Designing an antibody against ferredoxin-thioredoxin reductase

A phenylalanine sits in a surface loop, right beside an aspartate. It is our landmark on the target, the catalytic chain of ferredoxin-thioredoxin reductase from Synechocystis sp. Our binder is an antibody Fv.

Here is the target: MTSSDTQNNKTLAAMKNFAEQYAKRTDTYFCSDLSVTAVVIEGLARHKEELGSPLCPCRHYEDKEAEVKNTFWNCPCVPMRERKECHCMLFLTPDNDFAGDAQDIPMETLEEVKASMA

And here is the starting design: VH: EVQLVESGGGLVQPGGSLRLSCAASGFLFDIYKMNWVRQAPGKGLEWVGEIRSKKKEYTTHYAESVKGRFTISRDDSKNSLYLQMNSLKTEDTAVYYCARESMRGIGKLDDKPTASPWGQGTTVTVSS VL: DIVMTQTPLSLSVTPGQPASISCKSSQSLDKSDGYTYLNWVLQKPGQSPQRLIYEVSNRDSGVPDRFSGSGSGTDFTLKISRVEAEDVGVYYCMQDLSYLTFGQGTKLEIK

Computed backbone of the complex, before any changes:
């Protein structure tokens, strides 16, 4: 295991922990398909590594570094904080058709998704 | 890969019945709302109906033109969607497609092959 | 029911020229979740329909960047900057806010 892989797993674990705690705090739930949740958390981790902040991975940006500086779309983004509007299907209100019953995701699931994306 | 394969089409007389199947693979079938859509020869696309996931208690809704005659069902253990068509009319002649509900936002993530939300279709001909 | 109205219903275009298709919905397709429930579907000759654009302006994987979607509320547009022979087929706008409803379709041909 390289030091780069070890750092990437630490960031992935940090984003996992953030997502789990935020879901619990906001009474929101992960997708019924946890592979969706895993892809989004991996995207947050990747943006955290590359940009220094967990910019929403589910939007197109002309200039990601400018958006990170703006902060509006840094997870949890302003729409999520203000009205529980998550553009990633990460934090779902219970009435959402795709809301599951989980607020936790196994680290193994995240590692499997990350490996399949490499 | 996401696949939807319709079957069960054929030639049937007016007043007859036919049951269509849609076999799904490559995704978690049980969490998605599923739709039937049809296309009469030389015509546009027309929604037939939907069946929601187990979370939404398998609730169904139908286009007015088929309500009371068509029944949508699903068997999540077999990854299968069904359309039971009764009291068929000549205007029911069409290619029938099954289609999966789309998730919002996820398609912007790199690498996700978004399978067509549609199968290849199965042809139903209602004729004397 | 949400009615979708497309114009034009038929379009004949010289290769390399632009094309534009308009779609109007009978009610706003914006939802409080922040999404706009307008899609474009292409049915090439002899094929099943396939989604081209979702959420107004987002191209599906493999869709060339000469396709662009725009609009909001009730008024939407699909543009093809330079039509190619492979673009022939019938284009439908589709809403998925309340069940599914489709425009009448726009048949695109090469002249």
């Amino acid at each position: 295991m390289t030091s780069s892989d070890t750092q990437n797993n630490k960031t992935l674990a940090a984003m996992k922990n953030f997502a789990e705690q935020y879901a619990k705090r906001t009474d929101t739930y992960f997708c019924s398909d946890l592979s969706v949740t895993a892809v989004v958390i991996e995207g947050l981790a990747r943006h955290k590594e590359e940009l220094g902040s967990p910019l929403c991975p589910c939007r197109h940006y002309e200039d990601k570094e400018a958006e990170v500086k703006n902060t509006f779309w840094n997870c949890p983004c302003v729409p999520m904080r203000e009205r529980k509007e998550c553009h990633c299907m990460l934090f779902l209100t219970p009435d959402n058709d795709f809301a599951g019953d989980a607020q936790d995701i196994p680290m193994e699931t995240l590692e499997e998704v990350k490996a399949s994306m490499a | 890969e996401v696949q939807l394969v319709e079957s069960g089409g054929g030639l049937v007389q007016p007043g007859g019945s036919l049951r269509l199947s849609c076999a799904a693979s490559g995704f978690l079938f049980d969490i998605y709302k599923m739709n039937w859509v049809r296309q009469a020869p030389g015509k546009g696309l027309e929604w037939v109906g939907e069946i929601r996931s187990k979370k939404k208690e398998y609730t169904t809704h139908y286009a007015e033109s088929v309500k009371g005659r068509f029944t949508i069902s699903r068997d999540d253990s077999k990854n299968s969607l069904y359309l039971q068509m009764n009291s068929l009319k000549t205007e029911d002649t069409a290619v029938y497609y099954c289609a999966r509900e789309s998730m919002r936002g996820i398609g912007k993530l790199d690498d996700k092959p978004t399978a067509s939300p549609w199968g290849q279709g199965t042809t139903v001909t209602v004729s004397s | 029911d949400i009615v979708m109205t497309q114009t034009p219903l038929s379009l004949s275009v010289t290769p390399g020229q632009p094309a534009s298709i308009s779609c109007k919905s009978s009610q706003s397709l914006d939802k409080s979740d922040g999404y706009t429930y307008l899609n474009w579907v292409l049915q090439k000759p002899g094929q099943s329909p396939q989604r081209l654009i979702y959420e107004v302006s987002n191209r599906d994987s493999g869709v060339p960047d000469r396709f662009s979607g725009s609009g909001s509320g009730t008024d939407f547009t699909l543009k093809i900057s330079r039509v190619e022979a492979e673009d022939v087929g019938v284009y439908y706008c589709m809403q998925d806010l309340s069940y599914l409803t489709f425009g009448q379709g726009t048949k695109l041909e090469i002249k």

Every structure and binding effect we discuss comes from computation, not from experiment. Numbering runs sequentially along each chain rather than by an antibody scheme. Binder residues are marked heavy or light, and all others are the target's.

Our landmark, F98, meets heavy Y32, E101 and M103, while its neighbour D97 forms salt bridges with heavy R52 and K56. CDR-H3 also covers the target's helical V36 and V39 and its loop from P57 to R59. We compare each step with the best design so far, the reference.

Step 1. Heavy K108F, in CDR-H3, leaves predicted binding about the same, and we keep the lysine. It lies against C58 and R59, and the ring extends that contact to H60. Elsewhere, heavy D111 gains a salt bridge with R46 but approaches the like-charged E42.

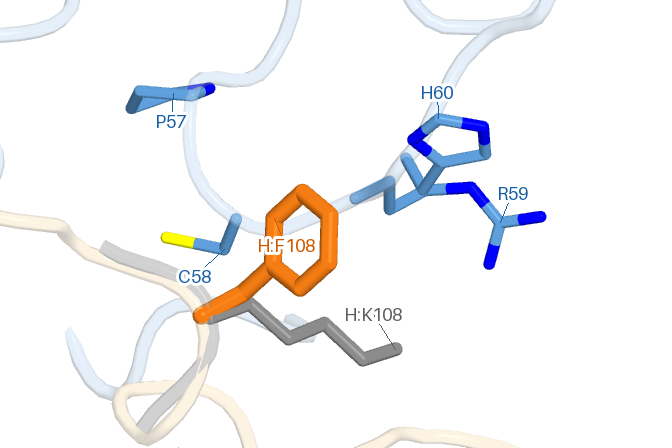
Heavy K108F beside target C58, R59 and H60, with the old side chain gray, the new one orange and target residues blue. Here and below, any dashes link polar atoms that lie close in one sampled model; the text counts only contacts that most of the models share.

Step 2. Light D33Q, in CDR-L1, probably weakens predicted binding and is dropped. The aspartate only grazes E85 and H87, whereas glutamine hydrogen-bonds to K84, F91, T93 and N96. But the pose shifts, separating heavy M103 from C31, heavy L109 from P57 and the light Y35 ring from H87. That lost packing may outweigh the new bonds.

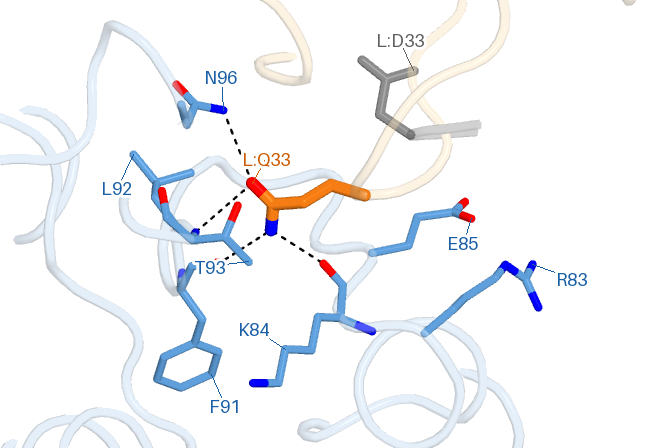
Light D33Q with target K84, E85, F91, T93 and N96.

Step 3. With heavy Y32M and heavy M103I together, the design is predicted to bind far more weakly, so neither stays. In the reference, the CDR-H1 tyrosine touches F98, and the CDR-H3 methionine nestles among C31, V36, M89 and F98. The variant cannot be placed reliably on the target. A disrupted hydrophobic fit is plausible, but we cannot blame either swap alone.

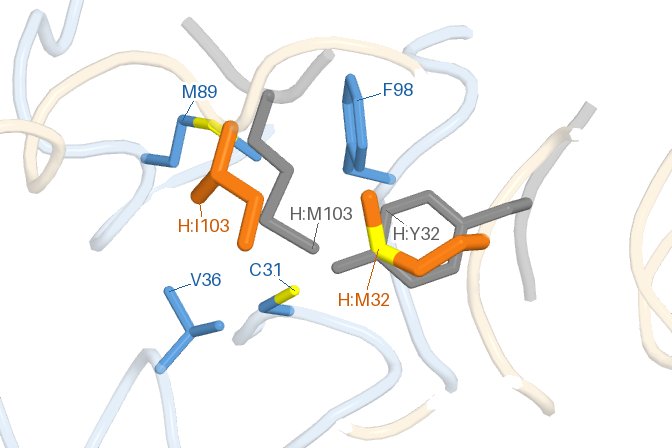
Heavy Y32M and M103I with target C31, V36, M89 and F98.

Step 4. Heavy I106L, in CDR-H3, is expected to hurt, and isoleucine remains. The two side chains differ only in branching, and both rest on V36. Farther off, light Y35 loses its packing against H87, and heavy K55 gains a bond to the N96 backbone. The local contacts do not explain the loss.

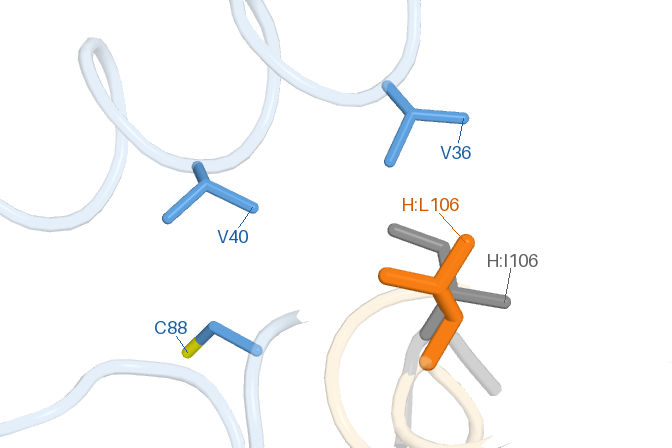
Heavy I106L near target V36, V40 and C88.

Step 5. Heavy L28K and heavy R104P together are predicted to strengthen binding greatly, and both enter the reference. In CDR-H1, lysine lies against D33 as leucine did, bringing positive charge near an acid, though no salt bridge appears. In CDR-H3, arginine brushes H87 and M89, while proline brushes M89 and F98. Better charge matching or a stiffer loop could be responsible, but the contacts change little and the credit belongs to the pair.

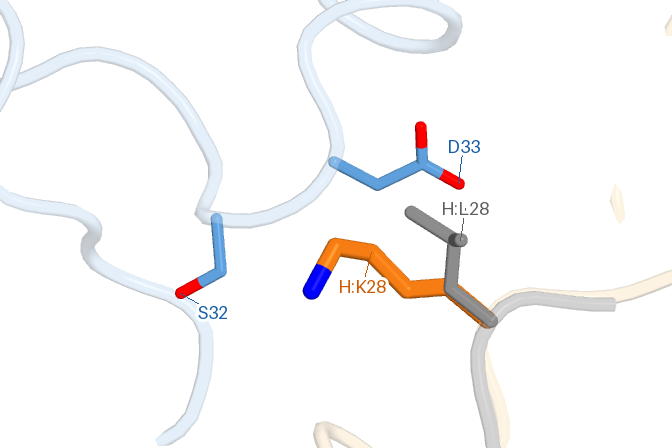
Heavy L28K beside target S32 and D33.

Step 6. Pairing heavy K56Q with light Y35F makes no appreciable difference to predicted binding, so the reference stands. In CDR-H2, glutamine trades the lysine's salt bridge with D97 for a hydrogen bond, and heavy R52 loses its bridge too. In CDR-L1, phenylalanine stays against H87 but cannot bond to its backbone. New CDR-H3 contacts with V36, H60 and C88 may offset these losses.

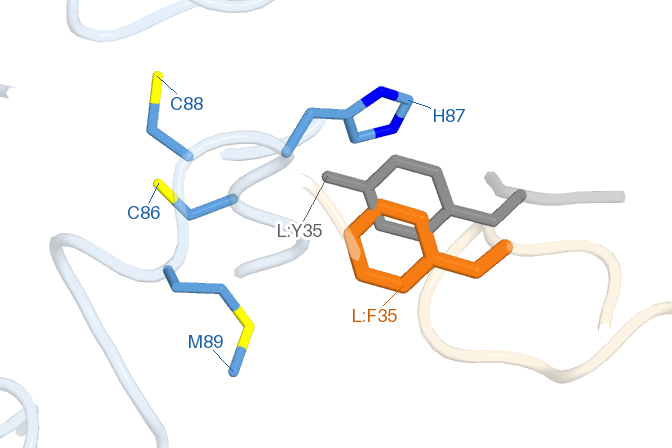
Light Y35F with target C86, H87, C88 and M89.

Step 7. Heavy L109V, in CDR-H3, is expected neither to help nor to hurt, and we keep leucine. The shorter valine holds on to V39 and C58 but no longer reaches P57, while heavy K55 and K56 add contacts around the D97 loop. The P57 contact seems dispensable here.

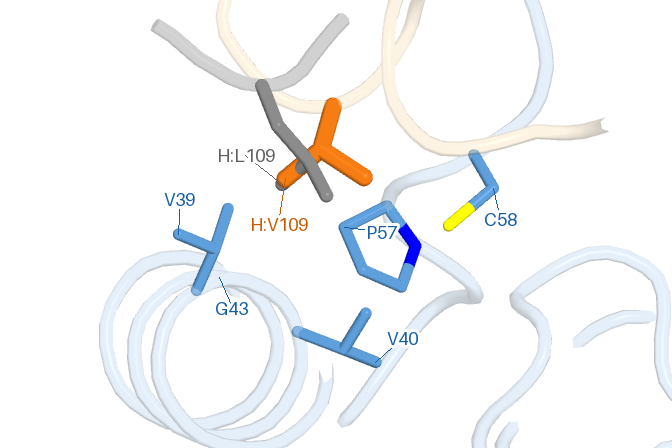
Heavy L109V among target V39, P57 and C58.

Step 8. Heavy I106L, tried on the current reference, leaves predicted binding essentially level and is not adopted. Either residue again touches V36, but this time light Y35 loses no packing. Set beside step 4, this suggests that the swap's cost depends on the surrounding design.

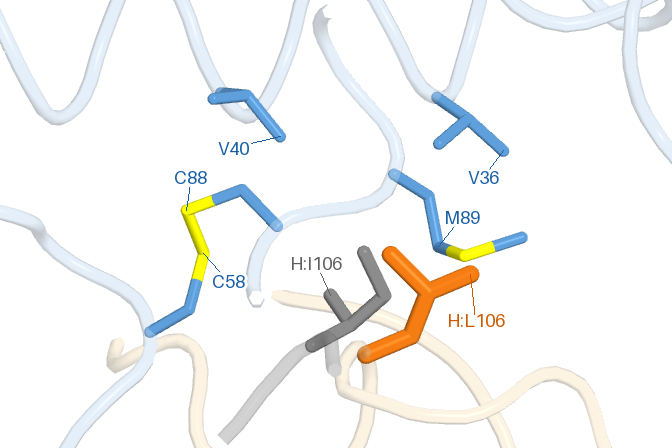
Heavy I106L with target V36, V40, C58, C88 and M89.

Step 9. With heavy L109I, the design is predicted to bind about as tightly as before, so leucine stays. Isoleucine retains V39, P57 and C58 and adds V40. The patch appears to accept either aliphatic shape without rewarding the extra contact.

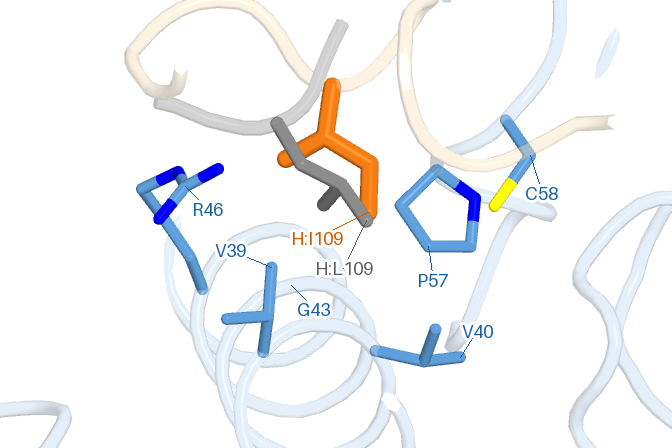
Heavy L109I among target V39, V40, P57 and C58.

Step 10. Heavy R52N, in CDR-H2, is predicted to weaken binding and is set aside. Arginine forms a salt bridge with D97, whereas the short, neutral asparagine makes no lasting contact. Lost charge and reach may both matter, although step 6 gives up this bridge at no net cost.

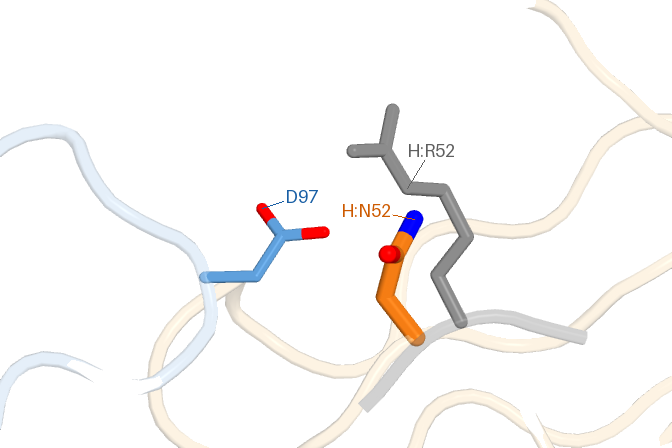
Heavy R52N and target D97.

Step 11. Light Y35F, now alone, is expected to help slightly and joins the reference. Removing the hydroxyl removes the hydrogen bond to the H87 backbone, while the ring still leans on H87. Perhaps that bond does not repay the cost of taking the hydroxyl out of water.

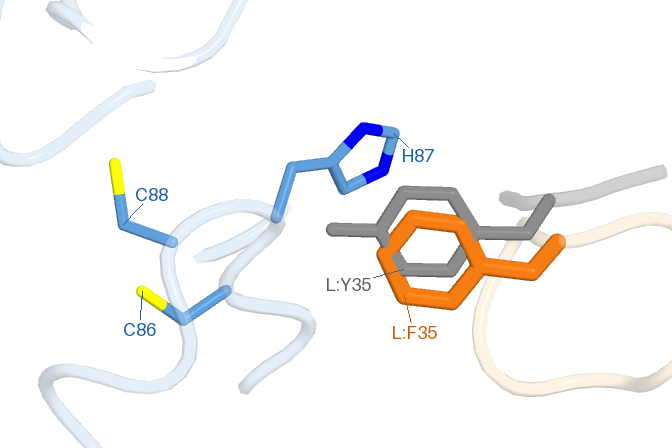
Light Y35F beside target C86, H87 and C88.

Step 12. Heavy R52K with light S32N has little effect on predicted binding, and neither is kept. The bridge to D97 disappears, and light 32 skims E85 as either residue. CDR-H3 also rearranges, with heavy I106 leaving V36 for C58 and the H87 backbone. Compared with step 10, retaining positive charge may be what counts, though the second swap clouds that reading.

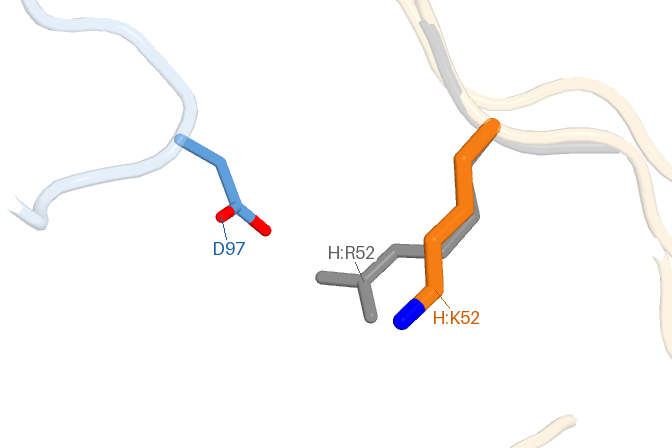
Heavy R52K and target D97.

Step 13. Heavy L109F is predicted to be roughly neutral, so the reference holds. The ring covers leucine's partners, V39, P57 and C58, along with V40, and heavy D110 gains a salt bridge with K64. There seems to be room for more bulk here, but no benefit from it.

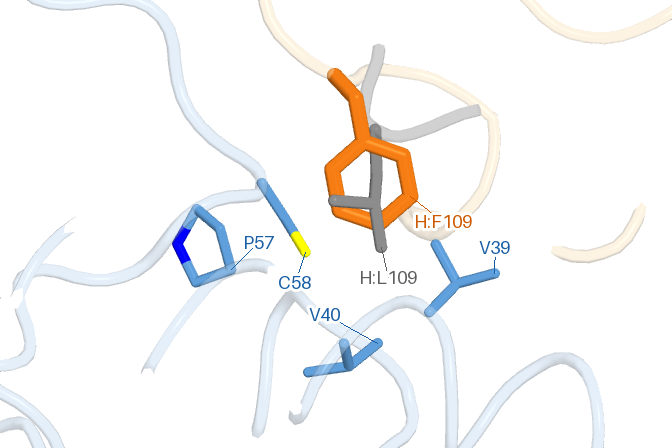
Heavy L109F among target V39, V40, P57 and C58.

Step 14. Combining heavy L109I with light L100Y brings no real change in expected binding, and we carry neither forward. Isoleucine again adds V40 to the leucine's contacts. Light 100, in CDR-L3, has no consistent contact with the target as either leucine or tyrosine.

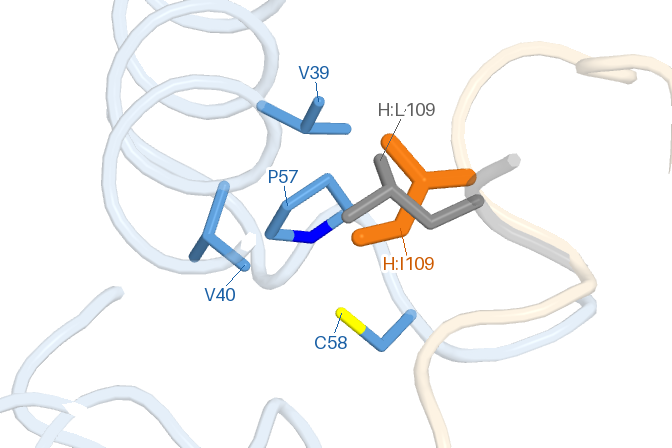
Heavy L109I with target V39, V40, P57 and C58.

Step 15. Heavy E101R, in CDR-H3, is predicted to weaken binding sharply, and glutamate stays. The glutamate sits close to the like-charged D97, and arginine turns that into a salt bridge while still touching F98. However, heavy K56 loses its own bridge, heavy K55 slips off D97, and heavy M103 loses M89. The arginine may crowd an already positive neighbourhood and disturb the packing beside it.

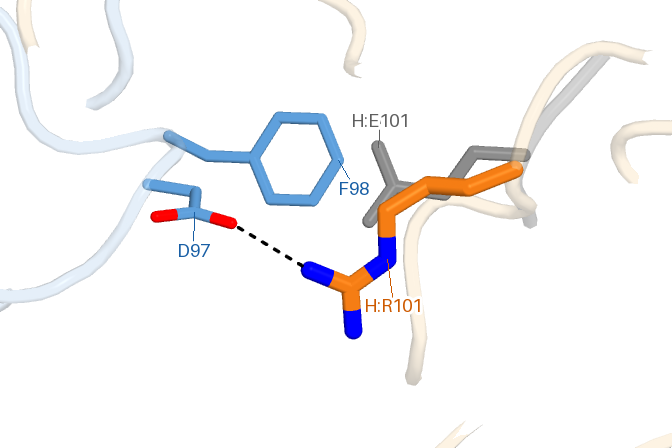
Heavy E101R beside target D97 and F98.

Step 16. With heavy P113F, in CDR-H3, the design is predicted to bind more tightly and becomes the reference. Proline has no stable contact with the target, while phenylalanine reaches S35 and V36 on the helix. Covering more of that surface plausibly explains the gain, even though heavy K55 loses its contact with D97.

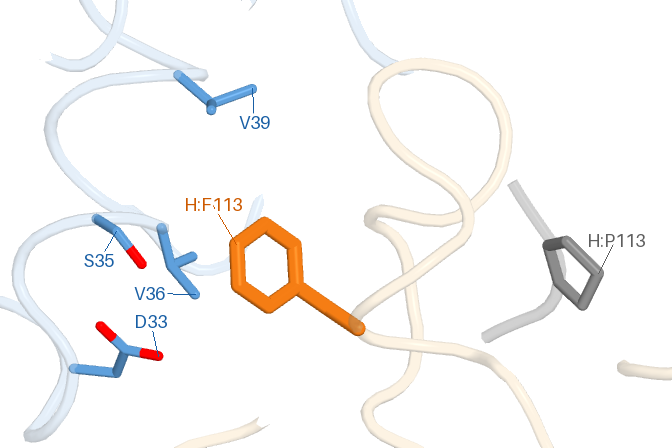
Heavy P113F near target S35 and V36, with the old binder laid onto the new pose.

That design is the best overall. It carries heavy L28K, R104P and P113F with light Y35F, and it is predicted to bind far more tightly than the start, through a confidently modelled interface.

Here is its sequence: VH: EVQLVESGGGLVQPGGSLRLSCAASGFKFDIYKMNWVRQAPGKGLEWVGEIRSKKKEYTTHYAESVKGRFTISRDDSKNSLYLQMNSLKTEDTAVYYCARESMPGIGKLDDKFTASPWGQGTTVTVSS VL: DIVMTQTPLSLSVTPGQPASISCKSSQSLDKSDGFTYLNWVLQKPGQSPQRLIYEVSNRDSGVPDRFSGSGSGTDFTLKISRVEAEDVGVYYCMQDLSYLTFGQGTKLEIK

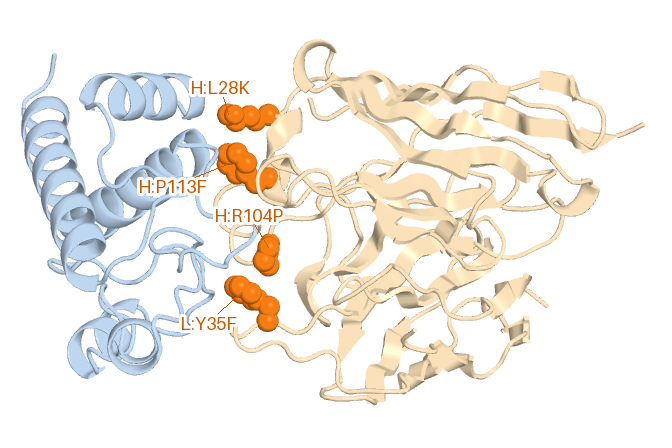
The whole final complex, with the target pale blue, the binder pale orange and side chains that differ from the start as orange spheres.

So what does this target want? The predictions favor a hydrophobic centre, with heavy Y32 against F98 and heavy M103 among C31, V36, M89 and F98. Around it, they favor an aromatic ring at heavy 113 for the helix, lysine at heavy 28 together with proline at heavy 104 and, slightly, phenylalanine at light 35 against H87. Heavy 109 accepts every hydrophobic side chain tried, and heavy 108 takes lysine or phenylalanine, while leucine at heavy 106 at best matches isoleucine.

Near D97, the predictions favor keeping the positive charges of CDR-H2, particularly at heavy 52, along with glutamate at heavy 101. They argue against arginine at heavy 101, against the paired heavy Y32M and M103I swaps, and against new polar contacts that come at the price of existing packing.